# Editing a minibinder against a DUF882 domain-containing protein

A tyrosine on a helix, next to a strand of mixed charged and hydrophobic residues, marked the binding site on the target, a DUF882 domain-containing protein from Betaproteobacteria.

Target sequence: MDRRDFLKQGLRLGAAAAGSLVLPAGFTAQAQAAELGFDLTRGSRVLNLTRPESGEKLNIEYMRDGRWLDNSYSYLCWLLRDIHVNKHVAMDYNLIAILDWTQWYLRQYGYTQPLQILSGYRTPYTNEHTEGAKKDSQHLYGKAIDLRIPGVSAEYLGKLFRWLSRGGVGVYPGSNFVHIDTGRVRTWRG

Starting 86-residue minibinder: QESKIEKLFSKEELEKVEESLKKRKKEGKDLSAIAKEIKEQLKSILKDKGIEFGLSSMYEKEGKFTIFLLNEDDEPFEVFFDLEKE

Computed backbone of the complex, before any changes:
């Protein structure tokens, strides 16, 4: 990953730390501190998300001092639901941690735009009717999200999530989005 | 249904919050910036009444805003504003 490419976008990313996101161990303060100072066990955790297709926007303090706040996981799973049939599932906690890490990381360099969620959970019906979707998509299991960030290219996000190495990363430059999941580490371009 | 919220906020206080929401939305601010300012406004009102809240979240769709608050006993409160009604 070329650090000069990050600087050309007006974003400054910290040095590539240990290359690992420290995942939370649930509601307790057992999460490991990341080398970049990311620590889910301390202070207030806030997610700023939109669903452009439904017009929904959510700013939610979901965790404080390592404890999930009441109903916050349910609100997040609802926002990340299959909006075409209004069905939700328990979303993988590691996905939520990746979203929070992404916001936290970009905020270190002055970027505060919300994450735009293009797809979250997909029922089998929705997945079968989604152009380009794979039959064994991680979206079927609540383990995948398609997102973009206004002002940040899909190529940049792809490099960031590939560096993070927490699962699958699909880069779709023509449609300006990135797929992330918590399955096997793998990358592709669409 | 709305009785708990009416006991926490006067109509006048809610009207001032609604005016702040309208102003910030017209300024083109994103939800995070709006939420920060409105959260501080609501907390200030409740602090003057001796009430503390531990959770504040904001949901918006099509000019309709829902603010979720939890008091110290984890009791949820919902404050709703519809800015599209003119």
């Amino acid at each position: 990953m070329d650090r000069r490419d990050f600087l050309k976008q007006g974003l400054r990313l910290g040095a590539a730390a240990a290359g690992s996101l420290v995942l939370p161990a649930g509601f307790t303060a057992q999460a490991q501190a990341a080398e970049l100072g990311f620590d889910l066990t301390r202070g207030s955790r806030v997610l700023n998300l939109t669903r452009p297709e439904s017009g929904e926007k959510l700013n939610i303090e979901y965790m404080r001092d390592g404890r999930w706040l009441d109903n916050s996981y349910s609100y997040l799973c609802w926002l990340l639901r299959d909006i075409h049939v209004n069905k939700h599932v328990a979303m993988d906690y590691n996905l939520i941690a990746i979203l929070d890490w992404t916001q936290w990381y970009l905020r270190q360099y002055g970027y505060t735009q919300p994450l735009q969620i293009l797809s979250g959970y997909r029922t089998p019906y929705t997945n079968e009717h989604t152009e380009g979707a794979k039959k064994d998509s991680q979206h079927l299991y609540g383990k995948a999200i398609d997102l973009r960030i206004p002002g940040v290219s899909a190529e940049y996000l792809g490099k960031l999530f590939r560096w993070l190495s927490r699962g699958g990363v699909g880069v779709y430059p023509g449609s300006n989005f990135v797929h992330i999941d918590t399955g096997r580490v793998r990358t592709w371009r669409g | 249904q709305e009785s708990k919220i009416e006991k926490l906020f006067s109509k006048e206080e809610l009207e001032k919050v609604e005016e702040s929401l309208k102003k910030r939305k017209k300024e083109g601010k994103d939800l995070s910036a709006i939420a920060k300012e409105i959260k501080e406004q609501l907390k200030s009102i409740l602090k003057d009444k001796g009430i503390e809240f531990g959770l504040s979240s904001m949901y918006e769709k099509e000019g309709k805003f829902t603010i979720f608050l939890l008091n110290e006993d984890d009791e949820p409160f919902e404050v709703f504003f519809d800015l599209e009604k003119e």

All structures and binding effects described here were computed, and none was measured in an experiment.

At the start, the binder's first strand paired with the target's, with backbone hydrogen bonds from binder M58 to target N59 and from binder E60 to target K57. Binder L31 and A35, on the second helix, rested against the same target strand. Each trial edited the template, meaning the best design so far. Residues belong to the binder unless marked as the target's.

## Trial 1: E60W

E60W seemed to diminish predicted affinity sharply. E60 had paired with target K57 through its backbone, but the variant could not be placed reliably on the target. A bulky, neutral indole may have been a poor substitute for an acid beside that lysine.

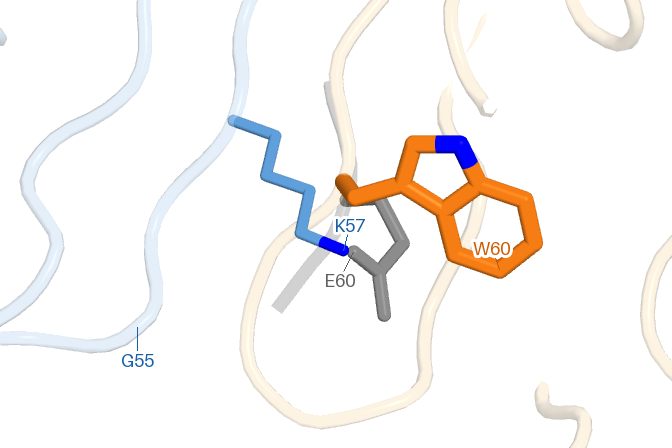
E60W overlaid on the earlier pose near target G55 and K57, with the old side chain gray, the new one orange and target residues blue. Dashes in these pictures mark polar contacts in a single prediction; the text follows the consensus of the predictions, so the two can differ.

## Trial 2: L31Y+S32N+S57Q

With L31Y+S32N+S57Q introduced, predicted affinity fell steeply. On the second helix, L31 had lain against target K57, L58 and N59, and S32 had grazed target N48 and N59. On the first strand, S57 had met target I60. No dependable binding arrangement emerged. The larger side chains may have crowded the interface, but no single edit could be blamed.

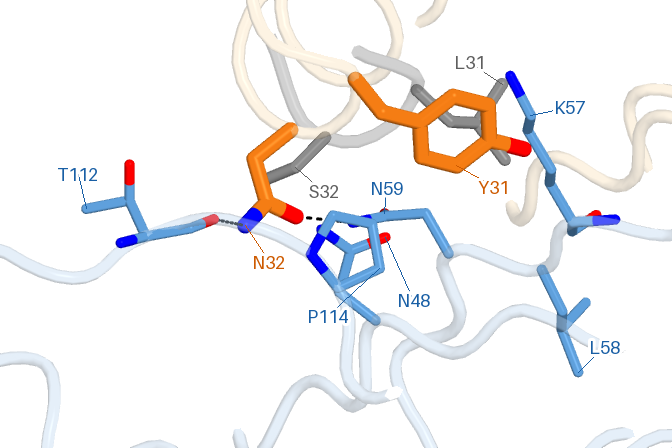
L31Y and S32N near target N48, K57, L58 and N59.

## Trial 3: Y59R

The Y59R variant showed greatly reduced predicted binding. Y59, on the first strand, had hydrogen-bonded to target E56 and covered target L58, whereas the variant's position on the target was uncertain. Arginine could in principle pair with the glutamate, but perhaps suited the neighboring leucine poorly.

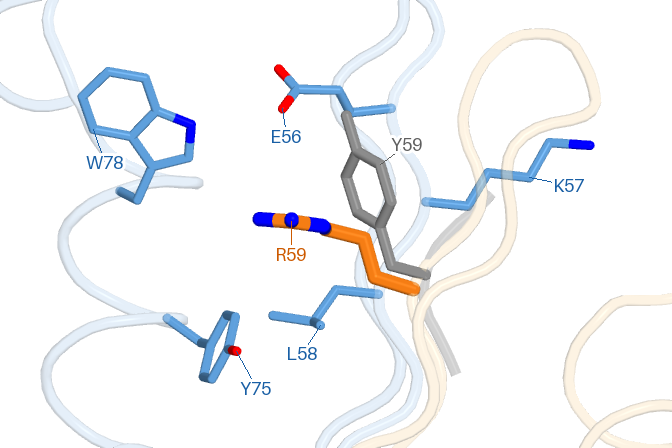
Y59R near target E56, L58 and Y75.

## Trial 4: S57T

S57T was predicted to bind the target less well. Serine and threonine both sat against target I60, so the contacts did not explain the loss. There may have been little room for the extra methyl group.

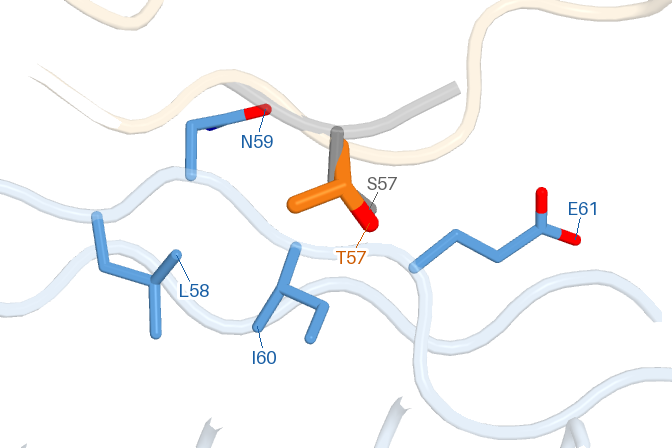
S57T beside target L58, N59, I60 and E61.

## Trial 5: L55G

Compared with the template, L55G was predicted to bind tighter, and it became the new template. L55, on the first strand, had pressed against target E61. Glycine only brushed target E61 and R64, while neighboring G54 gained a backbone hydrogen bond to target R64. Removing the leucine plausibly let this end of the strand settle against the charged patch.

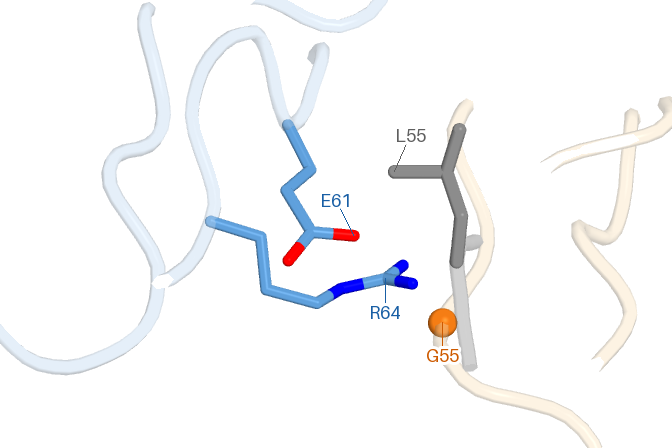
L55G near target E61 and R64, with the old binder overlaid on the new pose.

## Trial 6: F68R

The modelled interface after F68R was plausibly more stable, and the edit was kept. F68, on the second strand, had touched target I60, N71 and Y75. Arginine stayed against target Y75, hydrogen-bonded to it and formed a salt bridge with target D70, suggesting a better match to this partly polar helix.

S56 also gained a backbone pairing with target E61. In exchange, S57 lost its hydrogen bond to that residue's backbone, Y59 left target L58, and D74 lost a salt bridge with target R64.

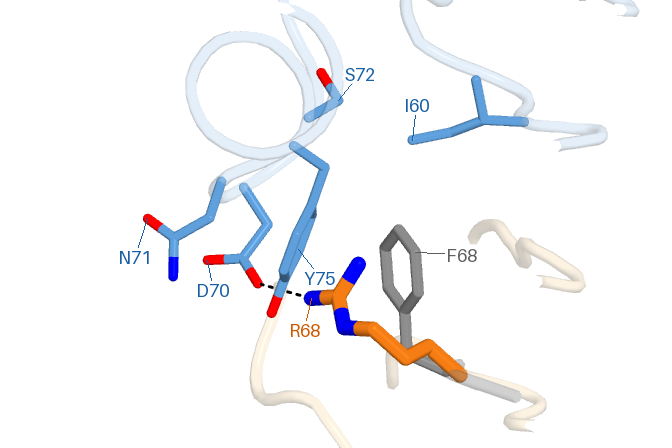
F68R among target I60, D70, N71 and Y75.

## Trial 7: Y59M

Y59M seemed to leave predicted affinity intact, and the template kept its tyrosine. Methionine gave up the hydrogen bond to target E56 but still touched that residue, and it reached target L58 and Y75. The added hydrophobic contact may have offset the lost bond.

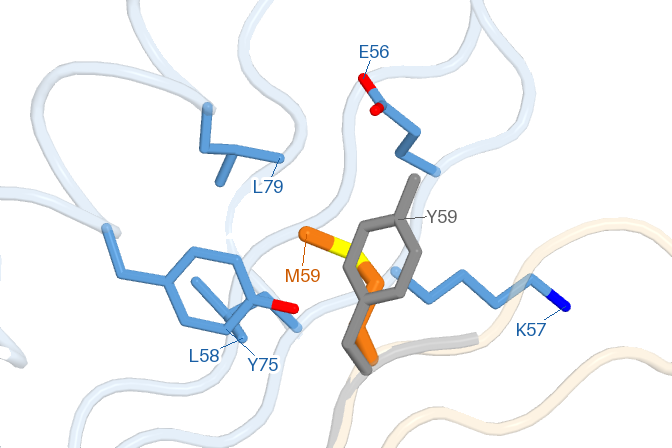
Y59M near target E56, L58, Y75 and L79.

## Trial 8: K61I

With K61I introduced, computed affinity dropped a long way. Both side chains at this first-strand position lay against target E56, so the contacts offered no clear cause. Losing a flexible, positive side chain beside an acid was one possibility.

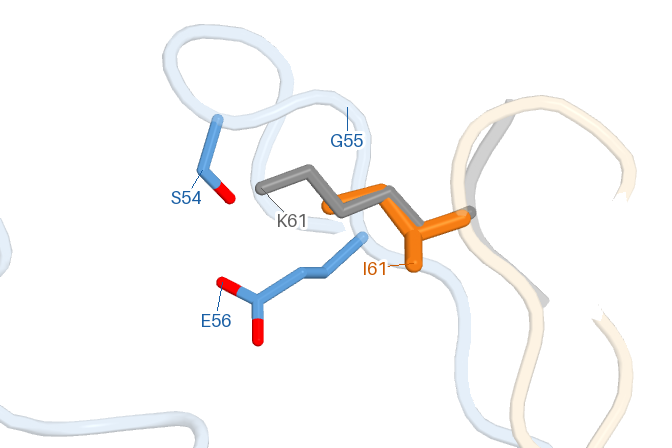
K61I beside target S54, G55 and E56.

## Trial 9: Y59M+T66V+L70T

The Y59M+T66V+L70T variant showed reduced predicted binding. M59 again traded the hydrogen bond to target E56 for contact with target L58 and Y75. On the second strand, V66 skimmed target Y75, where T66 had made no lasting contact. L70 had rested on target L69 and D70, but T70 only grazed target N71. Since Y59M alone had been neutral, suspicion fell on the other edits.

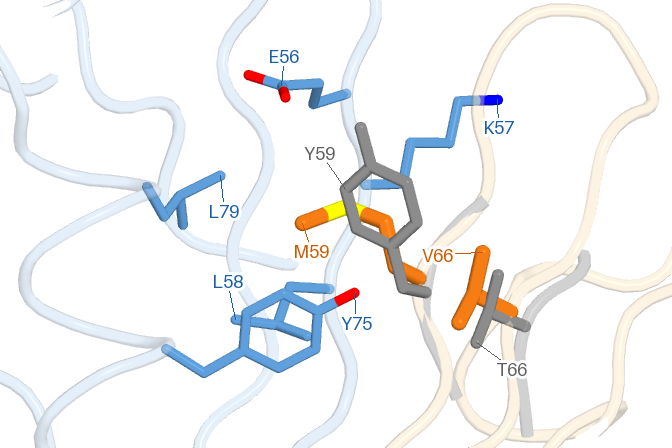
Y59M and T66V near target E56, L58 and Y75.

## Trial 10: D48E

D48E was expected to bind the target about as well as the template and was not kept. Neither acid made lasting contact with the target from this second-helix position, consistent with a conservative change outside the interface.

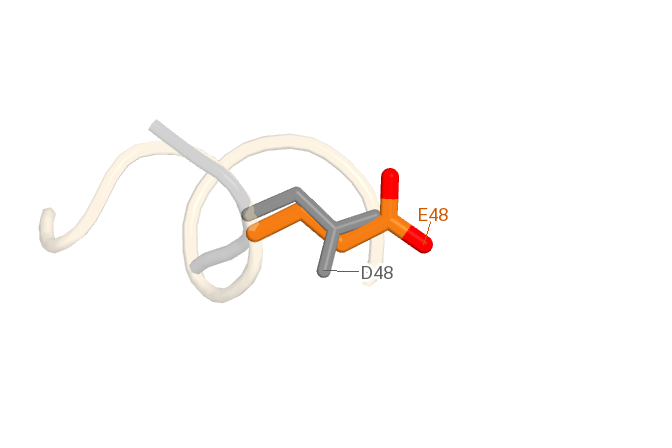
D48E, with no target residue near enough to draw.

## Trial 11: E60D

Against the template, E60D was predicted to bind far more weakly. Aspartate preserved the backbone pairing with target K57 but lost the salt bridge that glutamate made to it in this template. A side chain one carbon shorter probably could not reach the lysine well. A new hydrogen bond from E78 to target Y75 did not make up the difference.

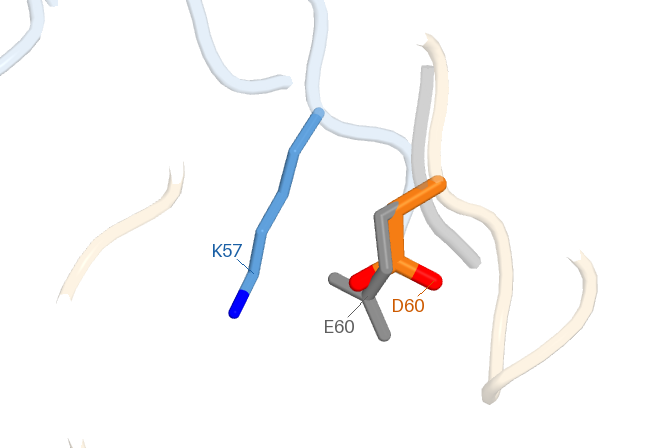
E60D beside target K57.

## Trial 12: A33E+F53Y+Y59M

After A33E+F53Y+Y59M, the modelled interface was plausibly more stable, and all three edits entered the template. F53, in a loop, had not engaged the target, whereas tyrosine hydrogen-bonded to target E61 and lay against target R64. M59 touched target E56, L58 and Y75 without the former hydrogen bond, and position 33 on the second helix stayed out of contact. The added hydroxyl at position 53 was an attractive explanation, but F53Y was never tried alone.

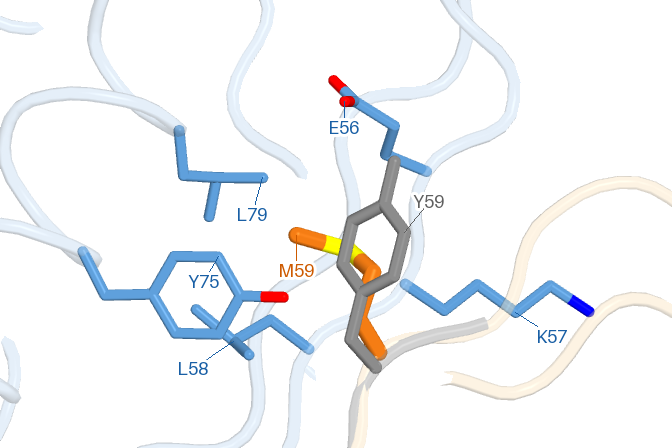
Y59M among target E56, K57, L58 and Y75.

## Trial 13: G54S+M58F+M59Y

G54S+M58F+M59Y seemed to diminish predicted affinity. S54 made a backbone hydrogen bond to target R64, which G54 by now only brushed, and F58 kept the pairing with target N59. Y59 regained its bond to target E56 but left target L58 and Y75. Among other shifts, Y53 came away from target R64, K61 lost a bond to the backbone of target S54, and K25 approached the like-charged target K57. The edits' individual effects could not be separated.

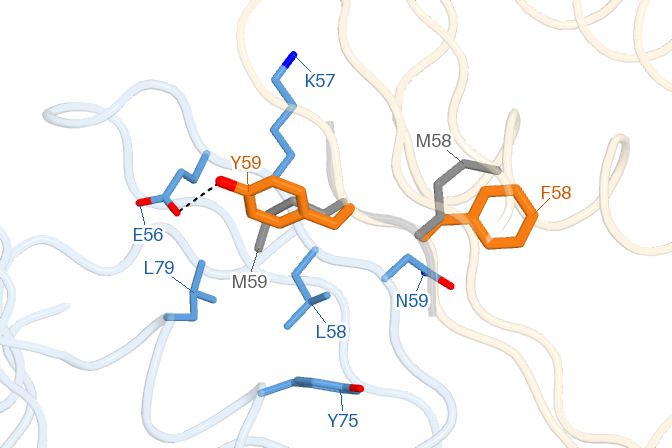
M59Y and M58F near target E56, L58, N59 and Y75.

## Trial 14: K4S

With K4S introduced, predicted affinity held steady, and the template was unchanged. This loop position near the binder's N-terminus had no persistent contact with the target as either lysine or serine.

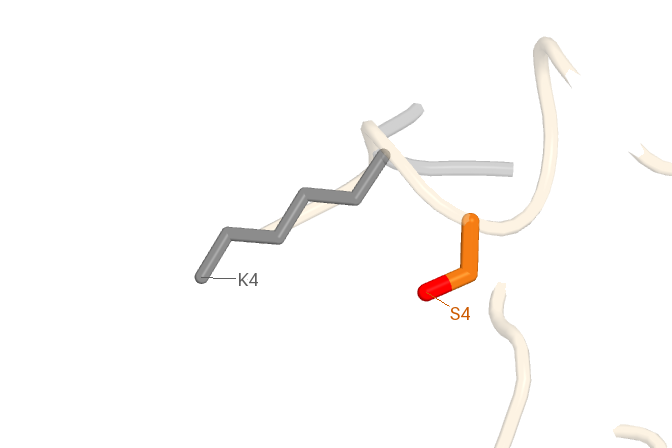
K4S, with the old binder overlaid on the new pose and no target residue close enough to draw.

## Trial 15: D74T

The D74T variant showed weaker computed binding. D74, on the third strand, had sat near the like-charged target D70, but had also touched target N71 and hydrogen-bonded to its backbone. Threonine made no lasting contact. Y53 also lost its bond to target E61, and S57 and M59 left target Y75, although L70 reached it. The aspartate's anchoring apparently outweighed any repulsion.

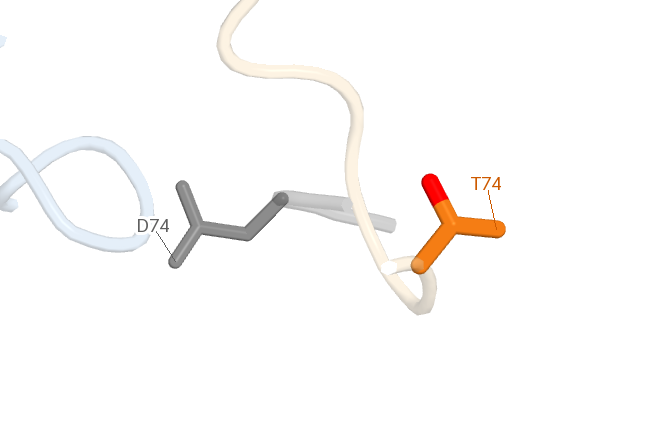
D74T, with the old binder laid over the new pose and no target residue in drawing range.

## Trial 16: T66V

T66V was predicted to bind the target less well. Threonine's faint contact with target Y75 disappeared, as did packing between Y53 and target R64, S57 and target Y75, and M59 and target E56, while other contacts formed. The two side chains are similar in size, so losing the hydroxyl may have acted indirectly. This suggested that T66V had also contributed to the loss in trial 9.

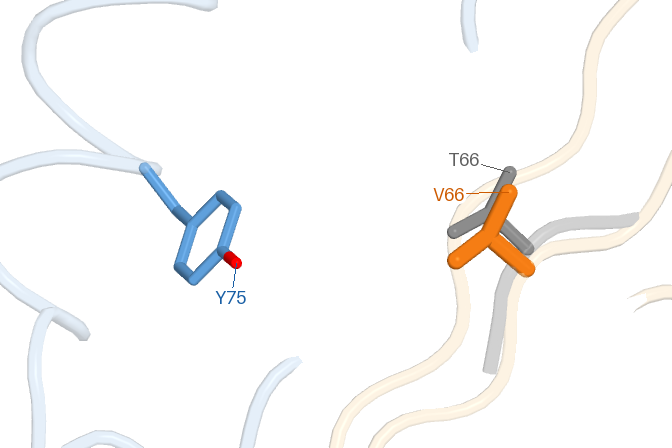
T66V near target Y75.

## Trial 17: G55S+M58L+M59F

Relative to the template, G55S+M58L+M59F was expected to bind more weakly. S55 hydrogen-bonded to target E61, which glycine had only grazed, while Y53 lost its hold on target E61 and R64. L58 kept the backbone pairing with target N59, and F59 touched target E56 and Y75 but missed target L58. Serine may have displaced Y53, though no edit was isolated.

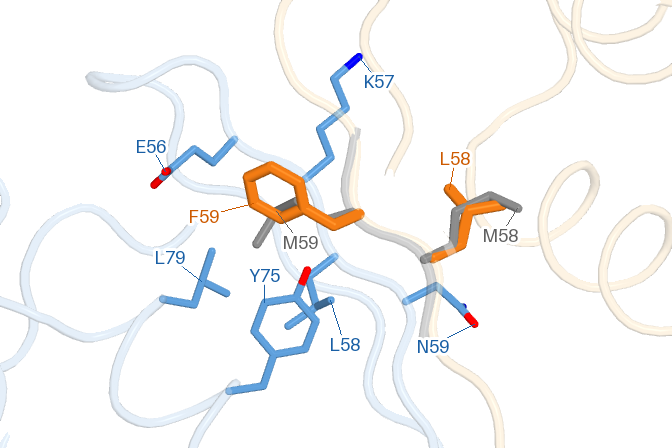
M59F and M58L near target E56, L58, N59 and Y75.

## Trial 18: R68W

The predicted interface after R68W was plausibly far less stable. In this template, R68 hydrogen-bonded to target N71 and lay along target Y75, while the variant yielded no trustworthy placement. Phenylalanine had been accommodated here earlier, so tryptophan's bulk may have mattered along with the loss of arginine's polar tip.

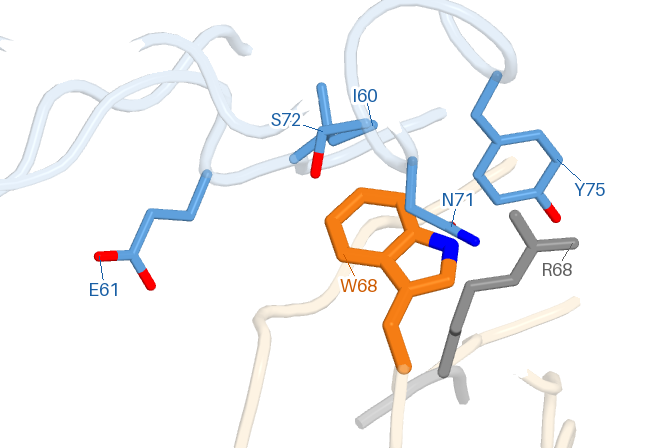
R68W overlaid on the earlier pose near target I60, N71, S72 and Y75.

## The final design

The best design came from trial 12 and carried A33E+F53Y+L55G+Y59M+F68R. It was predicted to bind far better than the starting design, and its interface was modelled with confidence.

Final sequence: QESKIEKLFSKEELEKVEESLKKRKKEGKDLSEIAKEIKEQLKSILKDKGIEYGGSSMMEKEGKFTIRLLNEDDEPFEVFFDLEKE

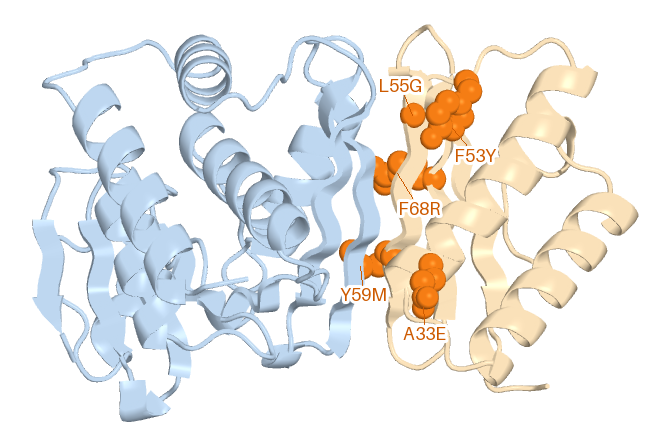
The final complex, with the target pale blue, the binder pale orange and side chains that differ from the start as orange spheres.

## What the target wanted from a binder

The predictions favored a binder strand whose backbone at positions 56, 58 and 60 paired with target E61, N59 and K57, supported by L31 and A35 from the helix. Along that strand they preferred glycine at 55, a small serine at 57, a glutamate at 60 long enough to reach target K57, and lysine at 61 beside target E56. Methionine and tyrosine served about equally at 59.

Around the strand, they favored arginine at 68 against target Y75, threonine at 66 and aspartate at 74 by target N71. Tyrosine at 53 and leucine at 70 also looked useful, though that evidence came from combined edits.

The changes to avoid, according to these predictions, were added bulk at 57, tryptophan at 60 or 68, arginine at 59, a shorter acid at 60 and isoleucine at 61. Single edits outside the interface, at 4 and 48, made little predicted difference.